# Side-chain swaps in a nanobody against a bacterial DUF1330 protein

A tryptophan on a strand, near helices that mix amide and nonpolar side chains, marks the site on this target, a bacterial DUF1330 domain-containing protein. All structures and changes in binding described here are computed, not measured.

Target sequence: MRYKSNNLNLKKMDNQEKSTESAQVTKPAYIMVQMKVNSLEELNQRYAQFAIPILMKHGGQMIAGTPAPNVKEGEWDGNWAAVLQFPSMEAAEGWYNSEEYQPYKNLRINELQSEAGRVVIIPGM

Starting nanobody: QLQLVETGGGLVKPGGSLRLSCVVSGFISSDAIMAWVRQAPGKELEWVSSISTKSGTTYYEDSVKGRFTISTDNAKNTLYLQMSSLKPEDTAVYYCARIDLDDGWRWYWGQGTQVTVSS

Predicted starting complex, target first:
């Protein structure tokens, strides 16, 4: 499980990164989220409290997010947007499809959002 | 701006105990998830344990369950990890993390504290 975060610079703690030698380093993956949640408090208490520990177990973290998305193009009235980062496509797929996440995924989809959200996985370059 | 500072790391023999502390300073909301995450030499980050600051619900990675206890003292804005029955494979830098649920799930990280379990 690996975290890549601008707020936690593990490279400074190691003093020097020589990652170019590991050209086989797995590229990060991202999950883009756009949705309209029924209640942020309910999302926090029924979903985030449980889903975030599972996300962390799979190496994920949220690197951007807001309950007040600033829509620049297109018609969308959602109220939650986020970008999750994982150390690899395998990790991102592993989280999303994990047995332990499914009850919380289903809870979110069926009860905590008022319209179908967009959740997509994007490979890092 | 929130800051997290870990202390309590050190050198301990196998079977020993340590208590890690993470002091949170700055503007602190009441609804967060706090966690311990570790990185062994040459390894990826590994989530260890987390706790809800509001409900007190705790979670543990399987290999530490029964040996480590996560807790908070909300009056002191401090997160603890009581580590017992330490093994060489627990050797790592331990990081404190906070996810502020009242601020868009913003993530904060500490700078880490070294734990070394060796004879």
């Amino acid at each position: 499980m690996r975290y890549k975060s601008n707020n936690l610079n593990l490279k400074k703690m190691d003093n020097q990164e020589k990652s170019t030698e590991s050209a086989q380093v797995t590229k990060p993956a991202y999950i883009m989220v756009q949705m309209k949640v029924n209640s942020l408090e309910e999302l926090n208490q029924r979903y985030a409290q449980f889903a975030i520990p599972i996300l962390m177990k799979h190496g994920g973290q949220m690197i951007a997010g807001t309950p007040a998305p600033n829509v620049k193009e297109g018609e969308w009235d959602g109220n939650w947007a986020a970008v999750l980062q994982f150390p690899s496509m395998e990790a991102a797929e592993g989280w999303y499809n994990s047995e332990e996440y499914q009850p919380y995924k289903n809870l979110r989809i069926n009860e905590l959002q008022s319209e179908a959200g967009r959740v997509v996985i994007i490979p890092g370059m | 701006q929130l800051q997290l500072v870990e202390t309590g790391g050190g050198l301990v023999k196998p079977g020993g105990s340590l208590r890690l502390s993470c002091v949170v300073s700055g503007f602190i909301s009441s609804d967060a998830i706090m966690a311990w995450v570790r990185q062994a030499p040459g390894k990826e980050l590994e989530w260890v344990s987390s706790i809800s600051t509001k409900s007190g619900t705790t979670y543990y990675e399987d290999s530490v369950k029964g040996r480590f206890t996560i807790s908070t003292d909300n009056a002191k804005n401090t997160l603890y990890l009581q580590m017992s029955s330490l093994k060489p494979e627990d050797t790592a830098v331990y990081y404190c993390a906070r996810i502020d649920l009242d601020d868009g799930w913003r993530w904060y990280w500490g700078q880490g504290t070294q734990v070394t379990v060796s004879s």

Residues are numbered sequentially along each chain, not by an antibody scheme. Each trial modifies the template, the best design so far, and is compared with it.

## 1. S52Y, Y59V and W105L

On this prediction, S52Y and Y59V in CDR2, with W105L in CDR3, would make binding weaker. Binder Trp105 lies against target Leu43, Tyr47, Ala48, Ile52, Met62 and Trp80 and hydrogen-bonds to Asn44; leucine retains only Met62 and Trp80. Binder Val59 loses target Pro53, and the hydrogen bond from position 52 moves from target Gln49 to Gln45 as the pose shifts. Losing the broad indole is a plausible cause, though no swap is isolated.

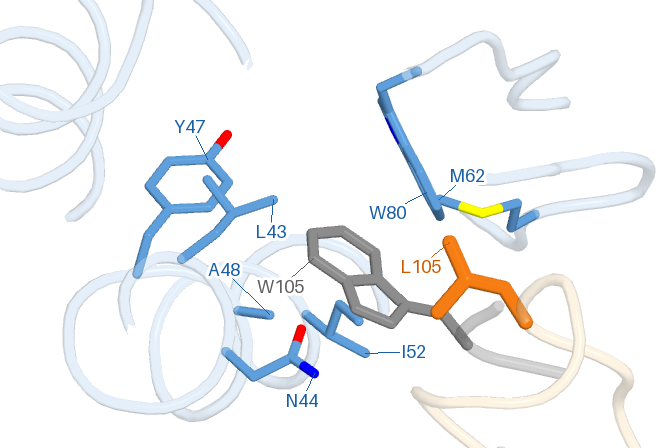
W105L near target Tyr47, Met62 and Trp80, with the old side chain gray, the new orange and target residues blue. These views use one predicted model apiece and draw its polar contacts as dashes; only those that persist from model to model count as bonds in the text.

## 2. Y59I, L101I and G104F

In the modelling, Y59I in CDR2 with L101I and G104F in CDR3 appears neutral for binding. Binder Ile59 still meets target Pro53, and the new phenylalanine rests on target Pro67 and Trp80. Binder Ile101, however, loses target Ala48, Gln49 and its backbone hydrogen bond to Asn44. Gains and losses may cancel, and the template stands.

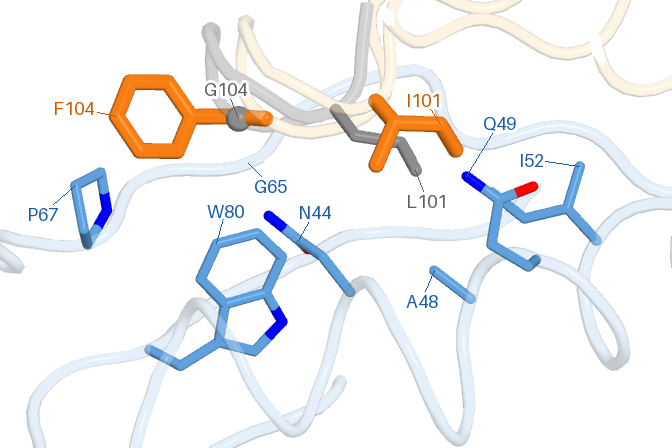
L101I and G104F near target Asn44, Pro67 and Trp80.

## 3. I33F

I33F in the binder's CDR1 is expected to lower affinity. The ring keeps isoleucine's contacts with target Gln49 and Ile52 and adds Pro53, but the pose shifts, suggesting too much bulk against this helix. Isoleucine stays.

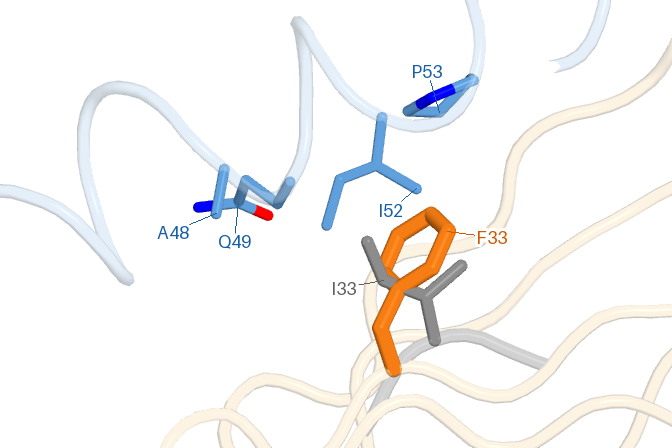
I33F beside target Gln49, Ile52 and Pro53.

## 4. K54I

With K54I in CDR2, the target is predicted to be engaged better than by the template. Lysine's salt bridge to target Glu41 disappears, while isoleucine keeps Gln45 and adds Gln49. In the shifted pose, binder Ser55 replaces Asp31 as a hydrogen-bond partner of target Gln49, and binder Ser50 reaches target Pro53. Packing along the glutamines apparently outweighs the charge pair. K54I enters the template.

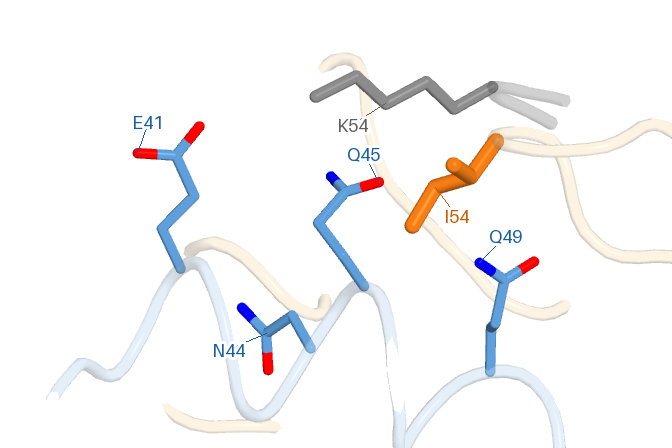
K54I among target Glu41, Gln45 and Gln49.

## 5. Y59F

The Y59F variant's affinity is estimated to be higher than the template's. Without its hydroxyl, this CDR2 ring touches target Phe50 as well as Pro53. A wholly nonpolar ring probably suits that hydrophobic patch better, and the swap is kept.

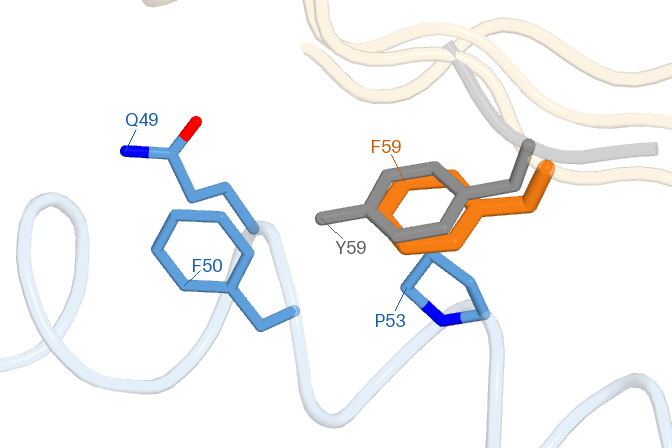
Y59F beside target Phe50 and Pro53.

## 6. I54S

By this prediction, I54S in CDR2 would weaken binding. Serine hydrogen-bonds to target Gln49 but gives up isoleucine's packing against Gln45 and Gln49, and binder Ser52 also loses its packing there. Nonpolar contact again seems more valuable here than a polar bond, so isoleucine remains.

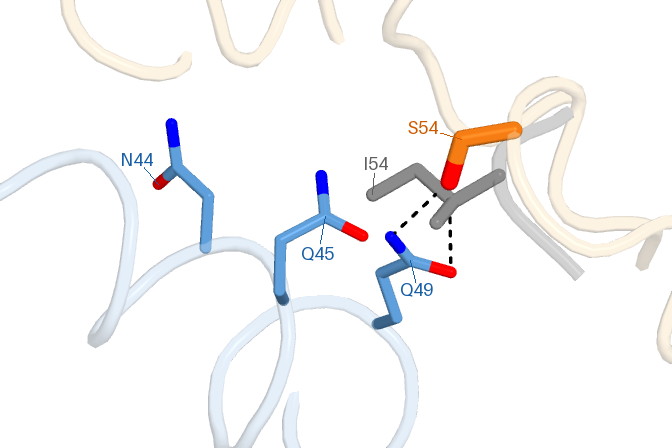
I54S near target Gln45 and Gln49.

## 7. S50I

As computed, S50I in CDR2 appears to compromise binding. Isoleucine keeps target Pro53 and reaches Met56, but binder Ala35 and Ile99 lose that methionine, and binder Phe59 leaves target Phe50. The larger side chain seems to displace its neighbours and is not retained.

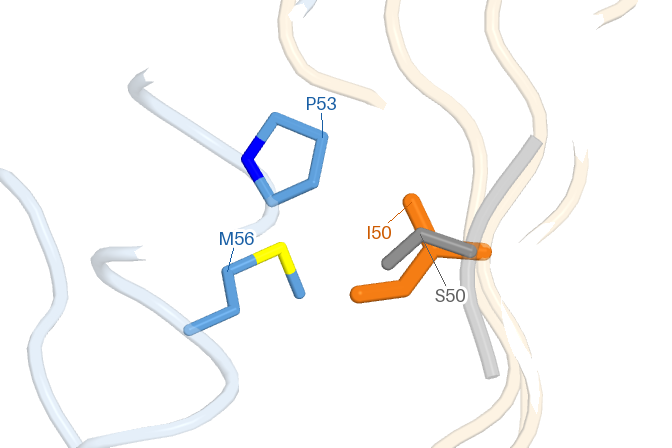
S50I beside target Pro53 and Met56.

## 8. I33L, F59Y and W107Y

Together, I33L, F59Y and W107Y, one in each CDR, are expected to lower affinity sharply. Binder Leu33 adds target Pro53, binder Tyr59 keeps its partners, and binder Tyr107 holds target Gln61 and Met62 but loses Met56. Reversing Y59F may contribute, yet these modest changes do not explain so large a drop. The template is unchanged.

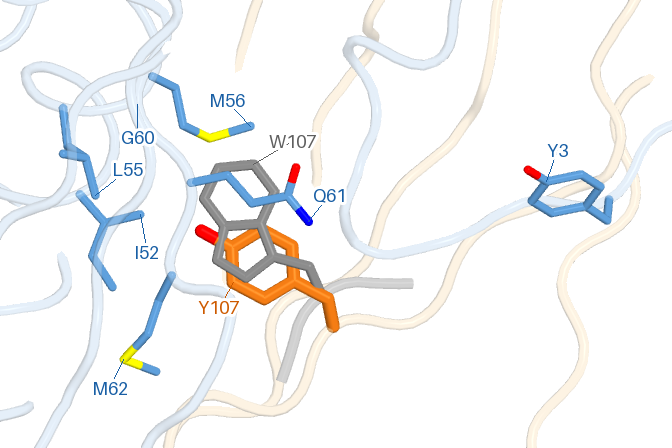
W107Y near target Met56, Gln61 and Met62.

## 9. I33V, I99V and G104M

With I33V in CDR1 and I99V and G104M in CDR3, modelled engagement of the target is better than the template's. Although smaller, binder Val33 adds target Pro53 and Met56, while binder Val99 releases that methionine and keeps target Ile52. Binder Met104 extends across target Gly65, Thr66, Pro67 and Trp80, a surface glycine only grazes, and framework Trp109 gains a hydrogen bond to target Gln61. The contributions cannot be separated here, and all three swaps carry forward.

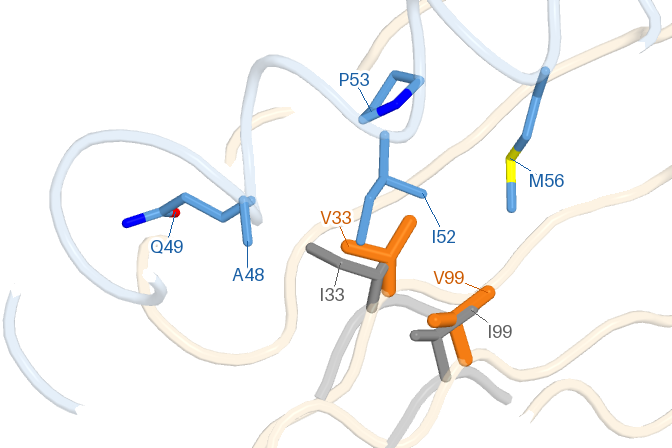
I33V and I99V near target Ile52, Pro53 and Met56.

## 10. S52N

The S52N variant's estimated affinity is far below the template's. At this CDR2 position, asparagine touches and hydrogen-bonds to target Gln49 just as serine does. Nearby, however, binder Thr57 and Phe59 both lose target Phe50, and binder Met104 loses target Thr66. The longer side chain may push CDR2 off its hydrophobic contact. Serine stays.

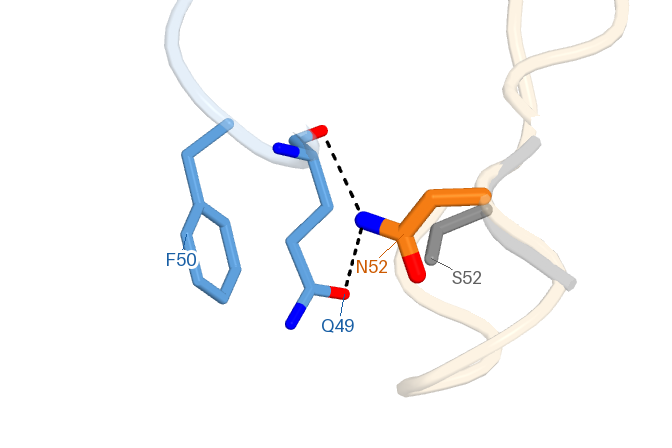
S52N beside target Gln49 and Phe50.

## 11. S30T

On this prediction, S30T in CDR1 would make no difference to binding. The pose shifts, but neither residue holds a steady target contact, which probably explains the indifference to an added methyl group. The swap is not adopted.

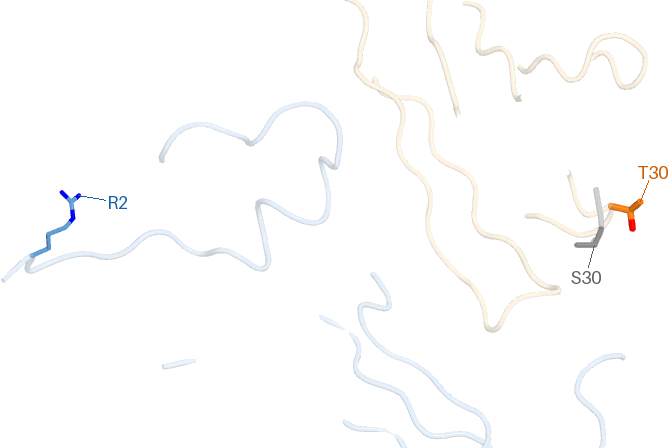
S30T shown with target Arg2.

## 12. W107S

In the calculation, W107S in CDR3 appears neutral for binding. Tryptophan covers target Leu55, Met56, Gln61 and Met62, whereas serine merely brushes Gln61. The pose shifts, and new contacts, including framework Leu45 and Tyr95 with target Arg2 and Lys4 respectively, may compensate. The template keeps tryptophan, although its extensive contacts seem dispensable.

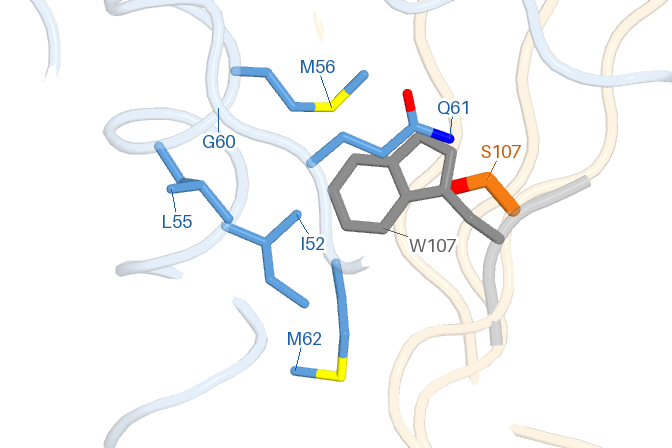
W107S near target Leu55, Met56, Gln61 and Met62.

## 13. T57F, W105E and W107V

T57F in CDR2 with W105E and W107V in CDR3 is expected to reduce affinity greatly. In the template, binder Thr57 touches target Phe50 and both tryptophans cover largely nonpolar surface. The variant cannot be placed reliably, so its contacts are unknown. A charge in the hydrophobic seat of binder Trp105 is a likely but unproven cause. None of the swaps is kept.

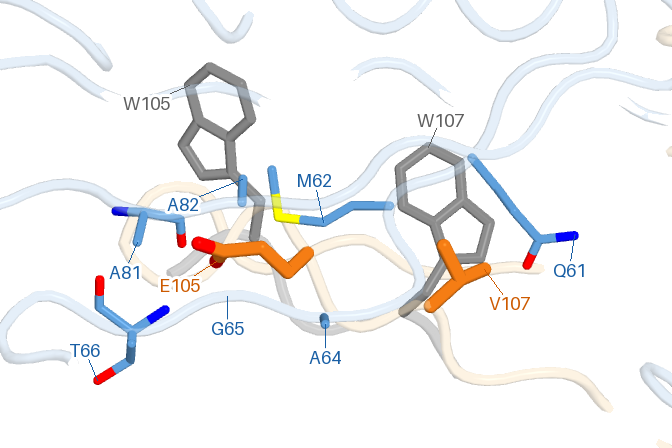
W105E and W107V, laid onto the template's pose, near target Gln61, Met62 and Gly65.

## 14. M104G

With M104G in CDR3, the target is predicted to be engaged about as well as by the template. Methionine's contacts with target Gly65, Thr66, Pro67 and Trp80 fade or vanish at no evident cost. The gain in trial 9 therefore probably owes more to one or both valines. The template retains methionine.

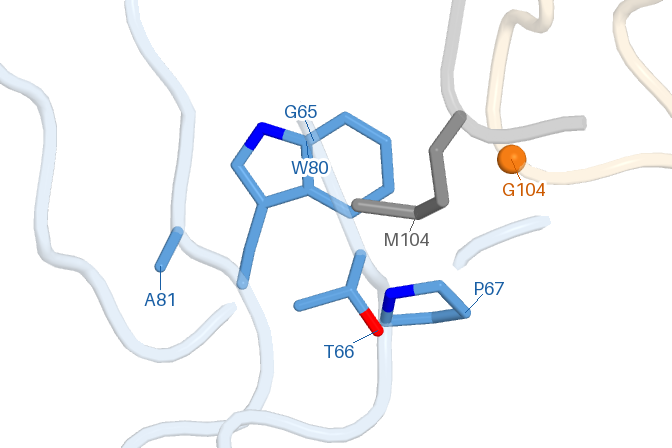
M104G near target Thr66, Pro67 and Trp80.

## 15. S30G, S50R and F59Y

The affinity of the variant carrying S30G in CDR1 and S50R and F59Y in CDR2 is estimated to be far lower than the template's. Binder Gly30 has no steady partner. Binder Arg50 hydrogen-bonds to the backbone of target Pro53 and reaches Met56 and Lys57, but the pose shifts and binder Thr57 and Tyr59 lose target Phe50. Crowding at position 50 would fit trial 7, though the restored hydroxyl may share the blame. The template stands.

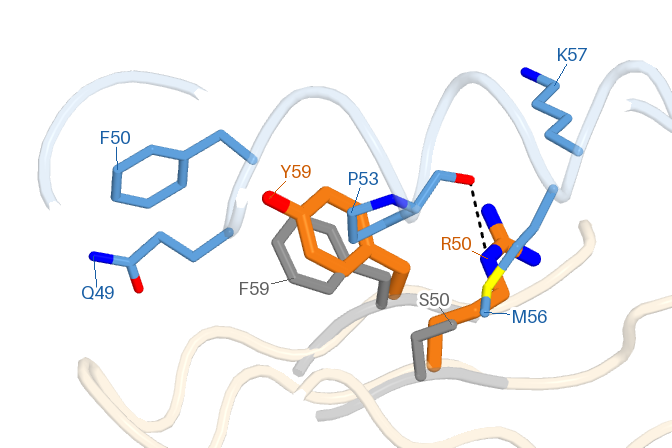
S50R and F59Y near target Phe50, Pro53 and Lys57.

## 16. F59Y, M104G and W107E

By this prediction, F59Y in CDR2 with M104G and W107E in CDR3 would weaken binding. In a shifted pose, binder Tyr59 loses target Phe50 and binder Gly104 only skims the surface. Binder Glu107 hydrogen-bonds to the backbone of target Met62 but leaves Leu55 and Met56. Since M104G alone appears neutral, tyrosine or glutamate is the likelier cause. The swaps are discarded.

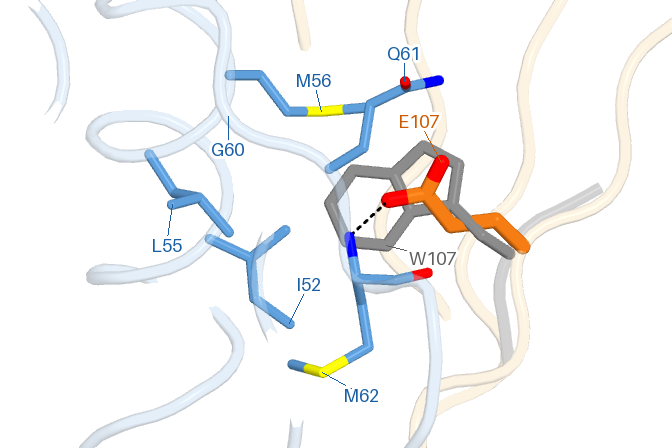
W107E near target Met56, Gln61 and Met62.

## 17. W107Q

As modelled, W107Q in CDR3 appears to leave binding about the same. Of tryptophan's partners, glutamine keeps only target Gln61, and as the pose shifts binder Trp105 gains target Leu55 while losing Leu43 and the Asn44 hydrogen bond. As with serine, the position seems not to need a ring. The template is retained.

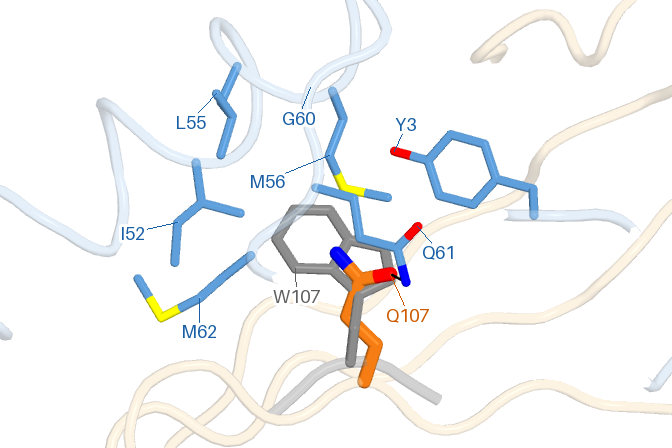
W107Q near target Leu55, Gln61 and Met62.

## The resulting design and the target's preferences

The best design comes from trial 9 and carries I33V, K54I, Y59F, I99V and G104M. It is predicted to bind far better than the starting nanobody, with a confidently modelled interface.

Final sequence: QLQLVETGGGLVKPGGSLRLSCVVSGFISSDAVMAWVRQAPGKELEWVSSISTISGTTFYEDSVKGRFTISTDNAKNTLYLQMSSLKPEDTAVYYCARVDLDDMWRWYWGQGTQVTVSS

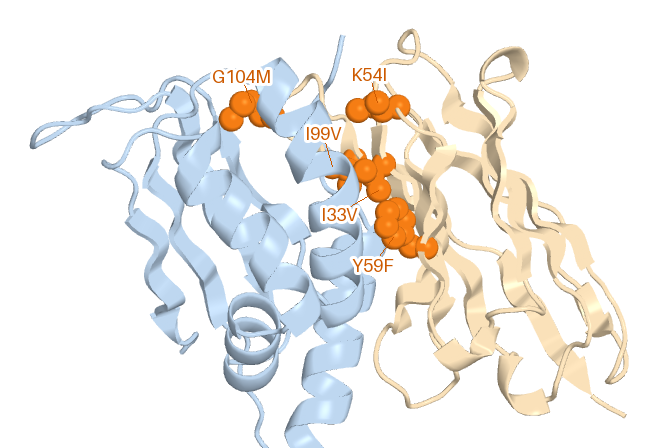
The final complex, target pale blue and binder pale orange, with side chains that differ from the start as orange spheres.

The predictions favor close, mostly nonpolar packing along the target's helical surface from Gln45 to Met56. In the binder, this means isoleucine at 54 against the glutamines, phenylalanine at 59 against target Phe50 and Pro53, and small serines at 50 and 52. Valines at 33 and 99 are supported as part of a combination. Binder Trp105 appears to anchor CDR3 between the helical surface and target Trp80, although it is only ever replaced alongside other swaps.

Binder positions 30, 104 and 107 tolerate the single swaps tried. The predictions disfavor a ring at 33, larger residues at 50 or 52, lysine or serine at 54, tyrosine at 59, and combinations that remove Trp105.